Antibody Fv variants against a DUF4176 domain-containing protein from Lactobacillales

The starting design was an antibody Fv that used its heavy chain (HC) and light chain (LC) variable domains to grip a mostly looped surface of a DUF4176 domain-containing protein from Lactobacillales.

Target sequence: MVESKQLLPLGSIVLLEEGLQKLIIVGRGAIYRDQVTQEEVFADYMGAIYPIGVNPETTIFFQNENIDRVIFRGFSDEEEERFMEVYGKWEQELTISKKRPE

Starting design: VH: QVQLQQSGPGLVKPSQTLSLTCGISGDSASVTGQVWNWLRQSPSRGLEWLGRTYYNGVWKNDYAVSMKSRITINPDTSRNQFSLQLNSVTPEDTAVYYCARQKVGSIYGGRSYFDVWGRGTLVTVSS VL: QSVLTQPPSASGTPGQRVTISCSGSSSIIGRTKFNWYQQVPGKPPKLLIYYNNKRPSGVSDRFSGSKSGTSASLAISGLQSEDEADYYCEAYYRSVHSYVFGGGTKLTVL

Predicted structure:
């Protein structure tokens, strides 16, 4: 499993490349419709503005590759490890294109 | 149109503090509303980014790693300006110093560029 | 040495097309966006191209930019005497969390 993808735990706080605004990770593995291309796309993360939290109007979707800096790594235990195994299998079976990093 | 007016002394002795100020005017531009940077240019090292200040709910600074121990950038909202202080200067700090606005496509991340520059201030570090 | 490498000089005659290269080091990430600045002697840099290939308002369409992998290129068509200046590329480097400029290219119009 050397090549399995590793996602940050929920509650991690990050800056995206050239980002000025800290984001907190509140979701992982989102499938949504890109309003520009009208295609269904997959995002590694759903983020909210730190410290405000979830706001339906300001949800930010991004990929692992967009992360520039991890300010805080969230809580992780054996439940996270088991979840990541299930998530990895689920992701490998997806046929939906990942949205390209901006 | 946004304009940047630089001021400060052009001669500083070694081991002292270099201090410069950049005033912001035009188009109702505000030090609080955008991202403000200091850069410098010398014949031997070319253009170098030094750091920036901006407001995103609190005041934030980002500094180049090489400058981090000596640099301070401060906003002044009452005068609509921002300053550079560089401590413990040596002749290697001799350069033309620029203030500049950084335009950011998204505060969450992505793309940026320096779209408005001050005229530059030559600072010579010499005894 | 800059991590963004430009030729120190370039030249052309009026009306020609000239290109200026900007090569990133092996550590640059392929999705990096490049900006270009023109500097006339005695003046501050002026934004010429941003996000690889976009022109700000007021910049002639004789200037164009492109990117391939970790490298960028500035092209100037219909070369004019006022294009004689120094040209700098710039990019954000995640590895050092900093904005890095190339060494500059002095363009001479013959």
């Amino acid at each position: 499993m050397v090549e399995s993808k590793q996602l940050l735990p929920l509650g991690s706080i990050v800056l995206l490349e050239e980002g000025l605004q800290k984001l907190i990770i509140v979701g992982r593995g989102a499938i949504y419709r890109d309003q520009v291309t009208q295609e269904e796309v997959f995002a590694d993360y759903m983020g909210a503005i730190y410290p405000i939290g979830v706001n339906p109007e300001t949800t930010i979707f991004f990929q692992n590759e967009n992360i520039d800096r991890v300010i805080f790594r969230g809580f992780s235990d054996e439940e996270e490890e088991r979840f990541m195994e299930v998530y990895g299998k689920w992701e490998q079976e997806l046929t939906i294109s990942k949205k390209r990093p901006e | 149109q946004v304009q940047l007016q630089q001021s400060g002394p052009g001669l500083v002795k070694p081991s002292q503090t270099l201090s410069l100020t950049c005033g912001i005017s035009g188009d109702s531009a505000s030090v609080t509303g955008q991202v403000w940077n200091w850069l410098r240019q010398s014949p031997s090292r070319g253009l170098e980014w030094l750091g920036r200040t901006y407001y995103n709910g609190v005041w934030k600074n980002d500094y180049a790693v090489s400058m981090k121990s000596r640099i301070t950038i401060n906003p002044d909202t009452s005068r609509n300006q921002f300053s550079l202080q560089l401590n413990s200067v040596t002749p290697e700090d001799t350069a033309v110093y620029y203030c500049a606005r950084q335009k950011v496509g998204s505060i969450y991340g992505g793309r940026s560029y320096f779209d408005v520059w001050g005229r530059g201030t030559l600072v010579t570090v010499s005894s | 040495q800059s991590v963004l490498t430009q030729p120190p000089s370039a030249s052309g005659t009026p009306g020609q097309r000239v290109t200026i290269s900007c090569s990133g080091s092996s550590s640059i990430i392929g999705r990096t966006k490049f900006n270009w600045y023109q500097q006339v002697p005695g003046k501050p840099p002026k934004l010429l191209i941003y996000y690889n290939n976009k022109r700000p308002s007021g910049v002639s369409d004789r200037f164009s930019g492109s990117k391939s992998g970790t490298s960028a290129s500035l092209a100037i068509s219909g070369l004019q005497s006022e294009d004689e200046a120094d040209y700098y590329c710039e990019a954000y480097y995640r590895s050092v969390h900093s904005y890095v400029f190339g060494g500059g290219t002095k363009l001479t119009v013959l």

Residues are numbered sequentially along each chain, not by an antibody convention. The HC held the target's loop from Glu17 to Gln21. In CDR-H2, HC Tyr54 rested on target Leu20 and HC Asn56 hydrogen-bonded to its backbone. In CDR-H3, HC Ile107 and Gly110 paired their backbones with the loop, HC Ser112 bonded to target Glu18, and HC Tyr108 lay against target Gln21, Ile49 and Ile60. The LC faced an acidic patch, with LC Arg31 bridging to target Glu17 and LC Tyr92, Arg94 and His97 gathered around target Asp68.

All structures were computed, and every effect came from comparing predicted interfaces, not from measurement. Each variant was built on the best design so far, called the template.

1. HC N56L, HC I107L and LC Y99D came out far behind the starting design in the prediction. No reliable pose emerged, leaving only the old contacts to reason from. Leucine could not supply a side-chain hydrogen bond in place of the one from HC Asn56 to target Leu20, and LC Asp99 would have brought negative charge near target Glu18. HC Ile107 had bonded through its backbone, which leucine shares, so it seemed the least likely culprit.

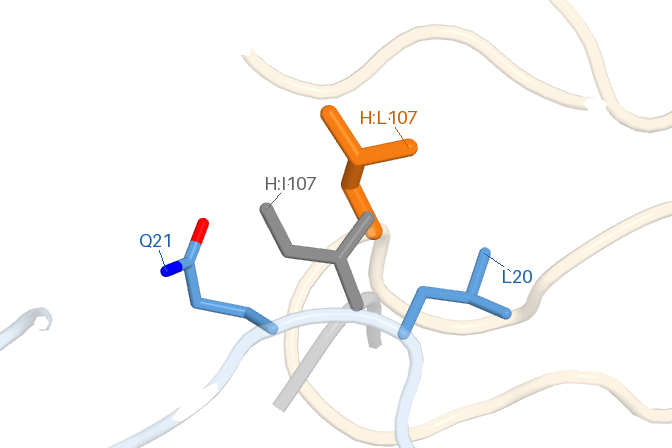
HC I107L beside target Leu20 and Gln21, overlaid on the earlier pose, with the old side chain gray, the new one orange and target residues blue. In every panel, a dashed line is a polar contact in that particular model; the discussion ignores those that don't recur across predictions.

2. With HC R111V, HC S112R and LC R31G, the variant was a much poorer predicted binder. It could not be placed with confidence. Glycine removed the side chain with which LC Arg31 had formed a salt bridge to target Glu17, bonded to the Glu65 backbone and leaned on Pro101. A long arginine may also have crowded the spot where HC Ser112 met target Glu18, a residue that HC Arg111 had only grazed.

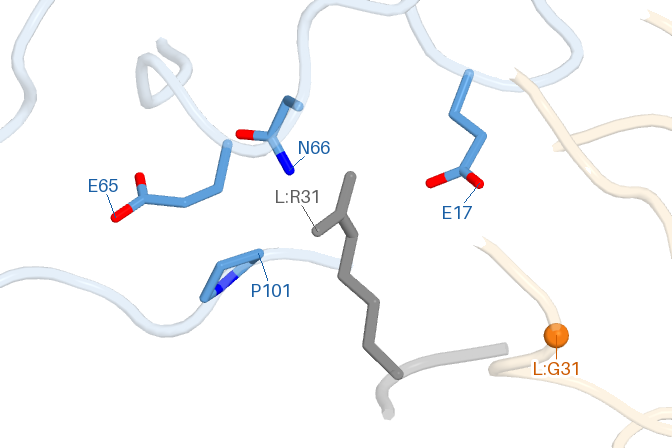
LC R31G overlaid on the earlier pose, with target Glu17, Glu65, Asn66 and Pro101.

3. The combination of LC I29T, R31K and Y99F was expected to hurt badly. Its pose, too, was unresolved. LC Ile29 and Tyr99 had only brushed target Glu17 and Glu18, respectively, so suspicion fell on LC position 31. Lysine kept the charge, but perhaps could not engage a carboxylate and a backbone carbonyl together as arginine's broad guanidinium group had.

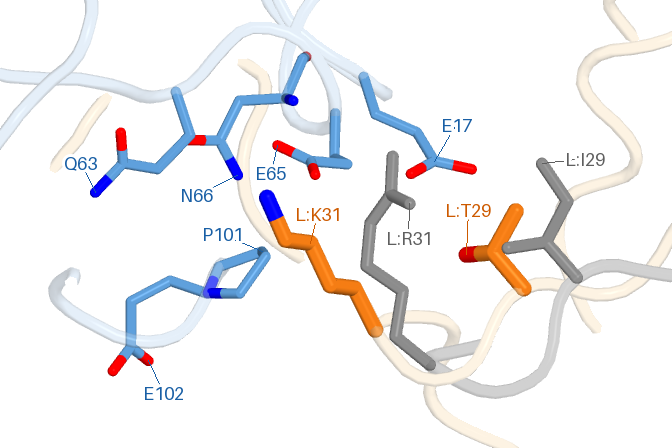
LC R31K and I29T overlaid on the earlier pose, near target Glu17, Glu65 and Pro101.

4. HC Y55F, HC R111G and LC R94K came out ahead in the prediction, and this variant became the template. LC Arg94 had lain on target Asp68 and bonded to the Ile67 backbone. Lysine kept both contacts, adding a salt bridge to target Glu17 and a bond to the Glu65 backbone, as suited a cation among acids and carbonyls. HC Phe55 made no lasting contact, and HC Gly111 only skimmed target Glu18. Elsewhere, HC Val104 settled on target Leu20 while HC Gly110 lost its backbone bond. The gain could not be assigned to one replacement.

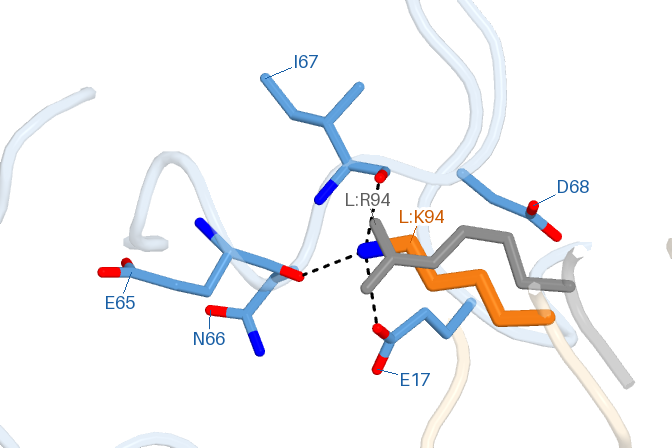
LC R94K with target Glu17, Glu65, Ile67 and Asp68.

5. HC S106G, LC R31S and LC Y92N fell far behind the template in the prediction. No dependable complex formed in the model. HC Ser106 had been marginal to the interface, but LC Arg31 had anchored target Glu17, and LC Tyr92 had covered target Glu18 and Asp68 while hydrogen-bonding to the latter. Serine and asparagine, although polar, were probably too short for those jobs.

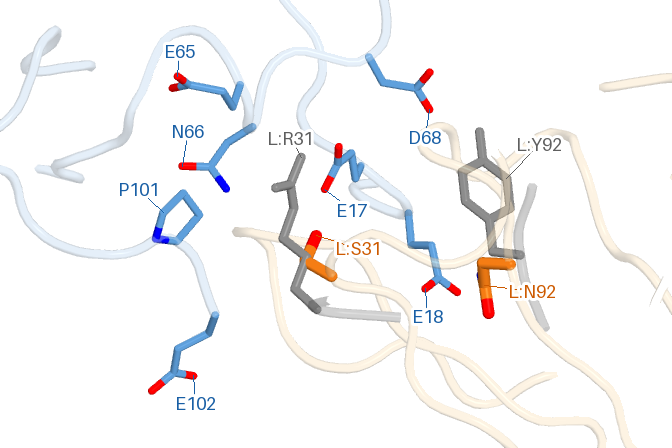
LC R31S and Y92N overlaid on the earlier pose, with target Glu17, Glu18, Glu65 and Asp68.

6. HC V58I, HC G105K and LC Y99W gave a better predicted binder, and all three were carried forward. In the template, LC Tyr99 had hydrogen-bonded to target Glu18. Tryptophan, also a donor, preserved that bond and laid its larger ring against the glutamate, and HC Gly110 regained its backbone bond to target Glu17. Neither HC position touched the target consistently before or after, although indirect effects remained possible.

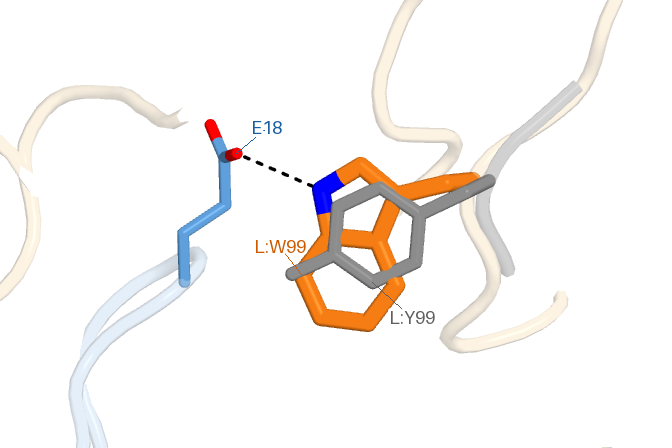
LC Y99W beside target Glu18.

7. HC V35L, HC S112N and LC H97Y were together expected to hurt, so the template stood. Both HC replacements added contact: Leu35 reached further onto target Leu20, and Asn112 engaged target Glu18 more extensively than serine had. LC Tyr97, however, kept only the packing on target Arg69 and gave up histidine's hydrogen bond and packing with Asp68. That loss may have outweighed the additions.

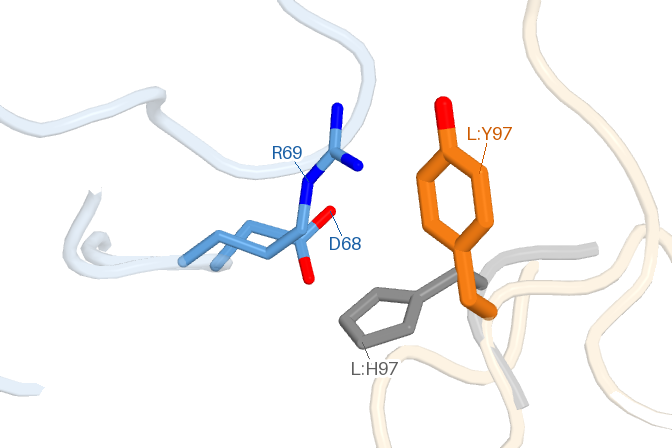
LC H97Y with target Asp68 and Arg69.

8. The prediction put HC Y108S, G109S and G111R far behind. It offered no trustworthy pose. Serine could not cover the surface on target Gln21, Leu23 and Ile60 that HC Tyr108 had occupied. HC Gly109 had passed close to target Glu17, Glu18 and Gly19, where even a small side chain might have strained the loop. Arginine at HC position 111 had been tolerated in the starting design and was unlikely to explain the drop alone.

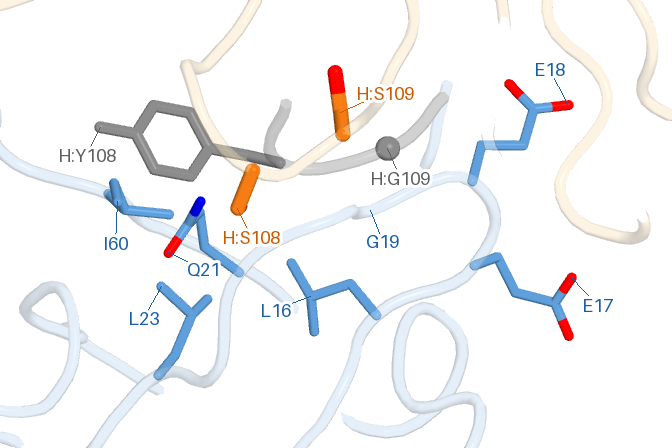
HC Y108S and G109S with the target's stretch from Leu16 to Gly19, plus Gln21, Leu23 and Ile60.

9. HC I107L, HC Y108K and LC K94R made a poorer predicted binder than the template. HC Leu107 retained the backbone bonds to target Leu20 and Gln21 but no longer packed on Gln21. HC Lys108 still touched target Ile60 and found the Thr58 backbone, yet left Gln21 and Leu23, so thinner packing was a plausible cause. LC Arg94 reproduced all of lysine's contacts, suggesting that the extra bonds in variant 4 had not required lysine itself.

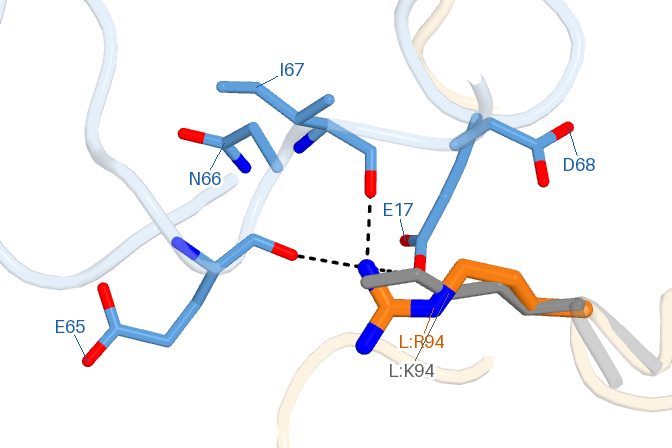
LC K94R with target Glu17, Glu65, Ile67 and Asp68.

10. For HC V35L, R52S and V104I, the predicted outcome was a large step backward. The bigger aliphatic residues did gain contacts, HC Leu35 with target Leu20 and Gln21, and HC Ile104 with target Leu20 and Ile60. HC Ser52 lost arginine's light touch on target Gly19 and Leu20. The pose shifted, however, and LC His97 came away from target Asp68 and Arg69. Extra bulk or the missing arginine may have reseated the Fv at the LC's expense.

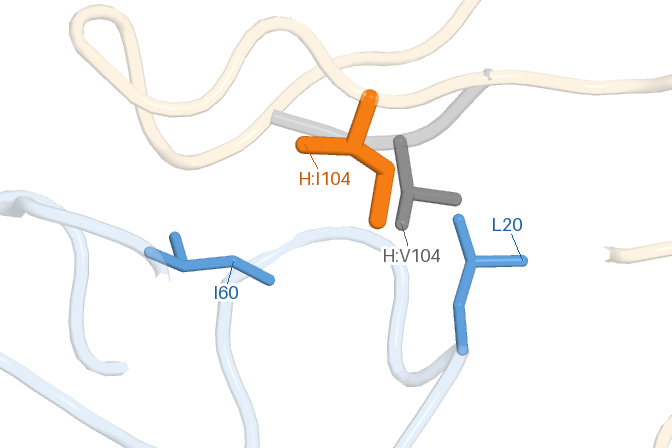
HC V104I with target Leu20 and Ile60, the earlier binder overlaid on the new pose.

11. HC V104F, HC G111F and LC Y92Q were expected to hurt severely. The model did not settle on a pose. Both phenylalanines put rings where small residues had just reached the target, at Leu20 and Glu18 respectively, and may have disturbed the seating of CDR-H3. Glutamine also removed the ring that LC Tyr92 had laid across target Glu18 and Asp68.

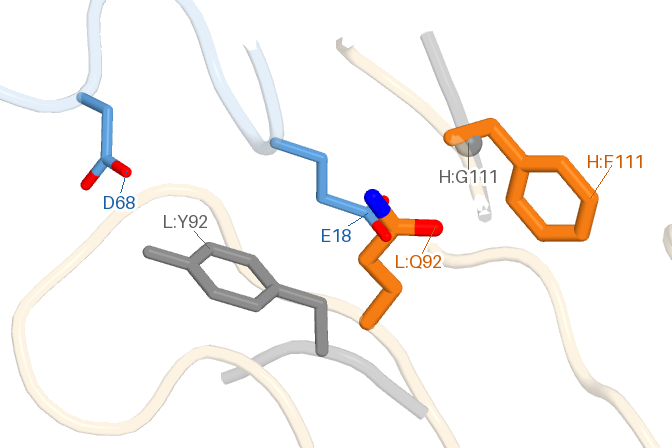
LC Y92Q and HC G111F overlaid on the earlier pose, with target Glu18 and Asp68.

12. LC K33R, Y92H and H97Q came out behind in the prediction. LC His92 still lay on target Glu18 but no longer reached Asp68, and LC Gln97 made only glancing contacts, among them target Asp68 and Arg69. Both hydrogen bonds to Asp68 were thus gone, the likeliest reason for the decline. LC position 33 remained at the fringe, beside target Glu102.

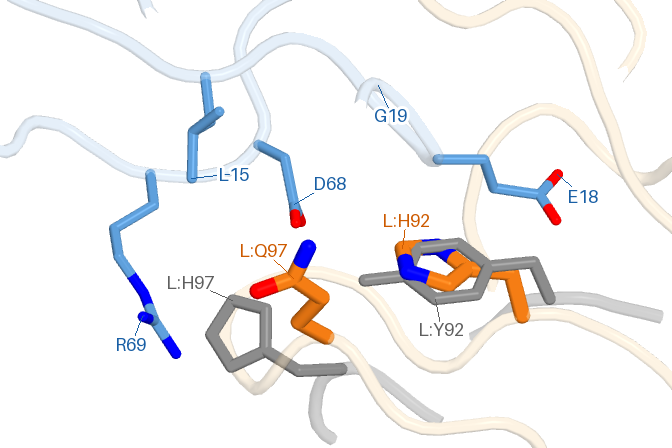
LC H97Q and Y92H with target Leu15, Glu18, Gly19, Asp68 and Arg69.

13. HC K60N with LC G30D was expected to help, and the pair entered the template. HC Lys60 had sat near target Lys22, and neutral asparagine removed that like-charge pairing without making a contact of its own. LC Asp30 formed a salt bridge to target Arg100 where glycine had offered nothing. LC Arg31 also gained contact with target Glu102, while LC Trp99 lost its packing on target Glu18. Both replacements improved charge matching, so either could have been responsible.

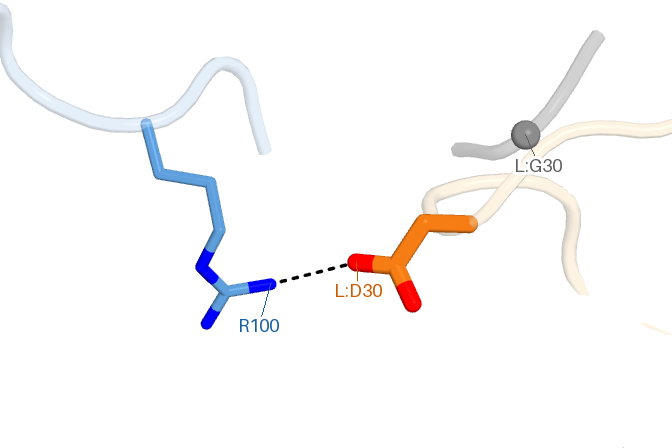
LC G30D beside target Arg100.

14. A much poorer predicted binder resulted from HC Y54L and LC R31W. HC Leu54 still rested on target Leu20, but LC Trp31 held none of arginine's contacts with target Glu17, Glu65, Pro101 or Glu102. LC His97 also let go of target Asp68, and HC Val35 of target Leu20. A bulky neutral ring apparently could not stand in for a cation at this acidic site.

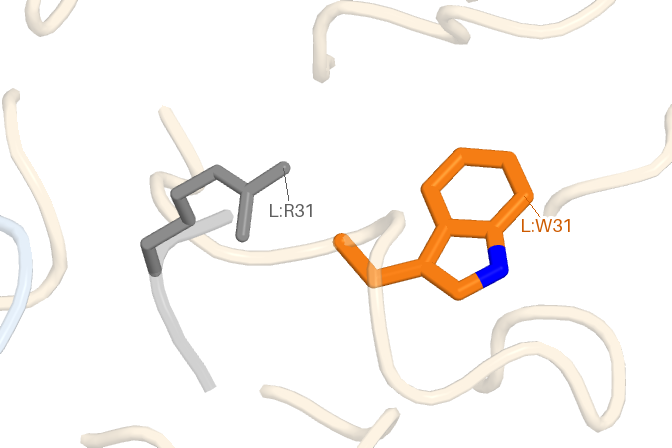
LC R31W, with the earlier binder overlaid on the new pose.

15. LC D30E, R31N and W99T finished far behind the template in the prediction. Despite its unchanged charge, LC Glu30 did not keep the salt bridge to target Arg100. LC Asn31 touched only target Glu102, LC Thr99 lost the bond to target Glu18, and HC Tyr108 slipped off target Ile49. With several polar anchors gone at once, their separate costs were unclear.

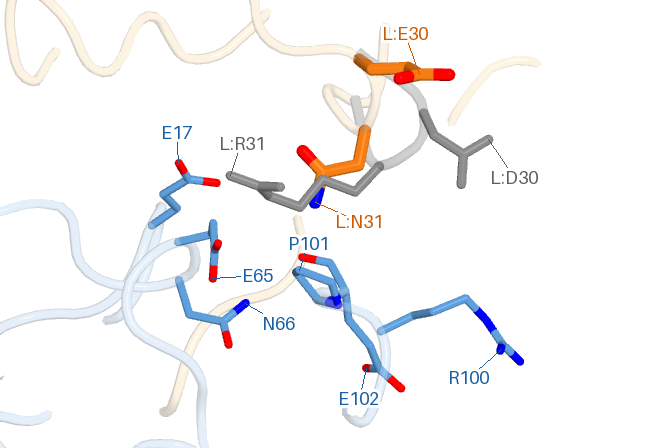
LC R31N and D30E with target Glu17, Glu65, Arg100, Pro101 and Glu102.

The best design overall was variant 13, which came out far ahead of the start and had a confidently predicted interface. It carried HC Y55F, V58I, K60N, G105K and R111G, together with LC G30D, R94K and Y99W.

Final design: VH: QVQLQQSGPGLVKPSQTLSLTCGISGDSASVTGQVWNWLRQSPSRGLEWLGRTYFNGIWNNDYAVSMKSRITINPDTSRNQFSLQLNSVTPEDTAVYYCARQKVKSIYGGGSYFDVWGRGTLVTVSS VL: QSVLTQPPSASGTPGQRVTISCSGSSSIIDRTKFNWYQQVPGKPPKLLIYYNNKRPSGVSDRFSGSKSGTSASLAISGLQSEDEADYYCEAYYKSVHSWVFGGGTKLTVL

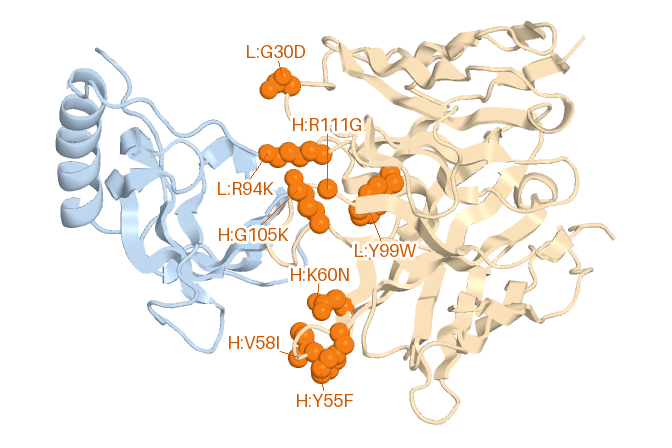
The final complex, with the target pale blue, the binder pale orange and side chains that differ from the start as orange spheres.

Although no replacement was tested alone, the predictions favored an LC that met the target's acids with cations and hydrogen-bond donors. That meant LC Arg31 and a basic residue at LC position 94 for target Glu17 and the Glu65 backbone, LC Tyr92 and His97 for target Asp68, and a donor ring such as LC Trp99 for target Glu18. Every variant lacking LC Arg31 fell far behind, even with lysine in its place. At the basic edges, the predictions favored LC Asp30 opposite target Arg100 and a neutral HC residue 60 near target Lys22.

On the HC side, they favored a glycine-rich CDR-H3 whose backbone paired with the target loop, Ser112 at target Glu18, and the broad ring of Tyr108 over target Gln21, Leu23, Ile49 and Ile60. Target Leu20 was best served by HC Val35, Tyr54 and Val104 around its side chain and HC Asn56 at its backbone. The changes to avoid were enlarging those valines, shrinking the aromatic anchors and giving up bonds to target Asp68 in exchange for contacts elsewhere.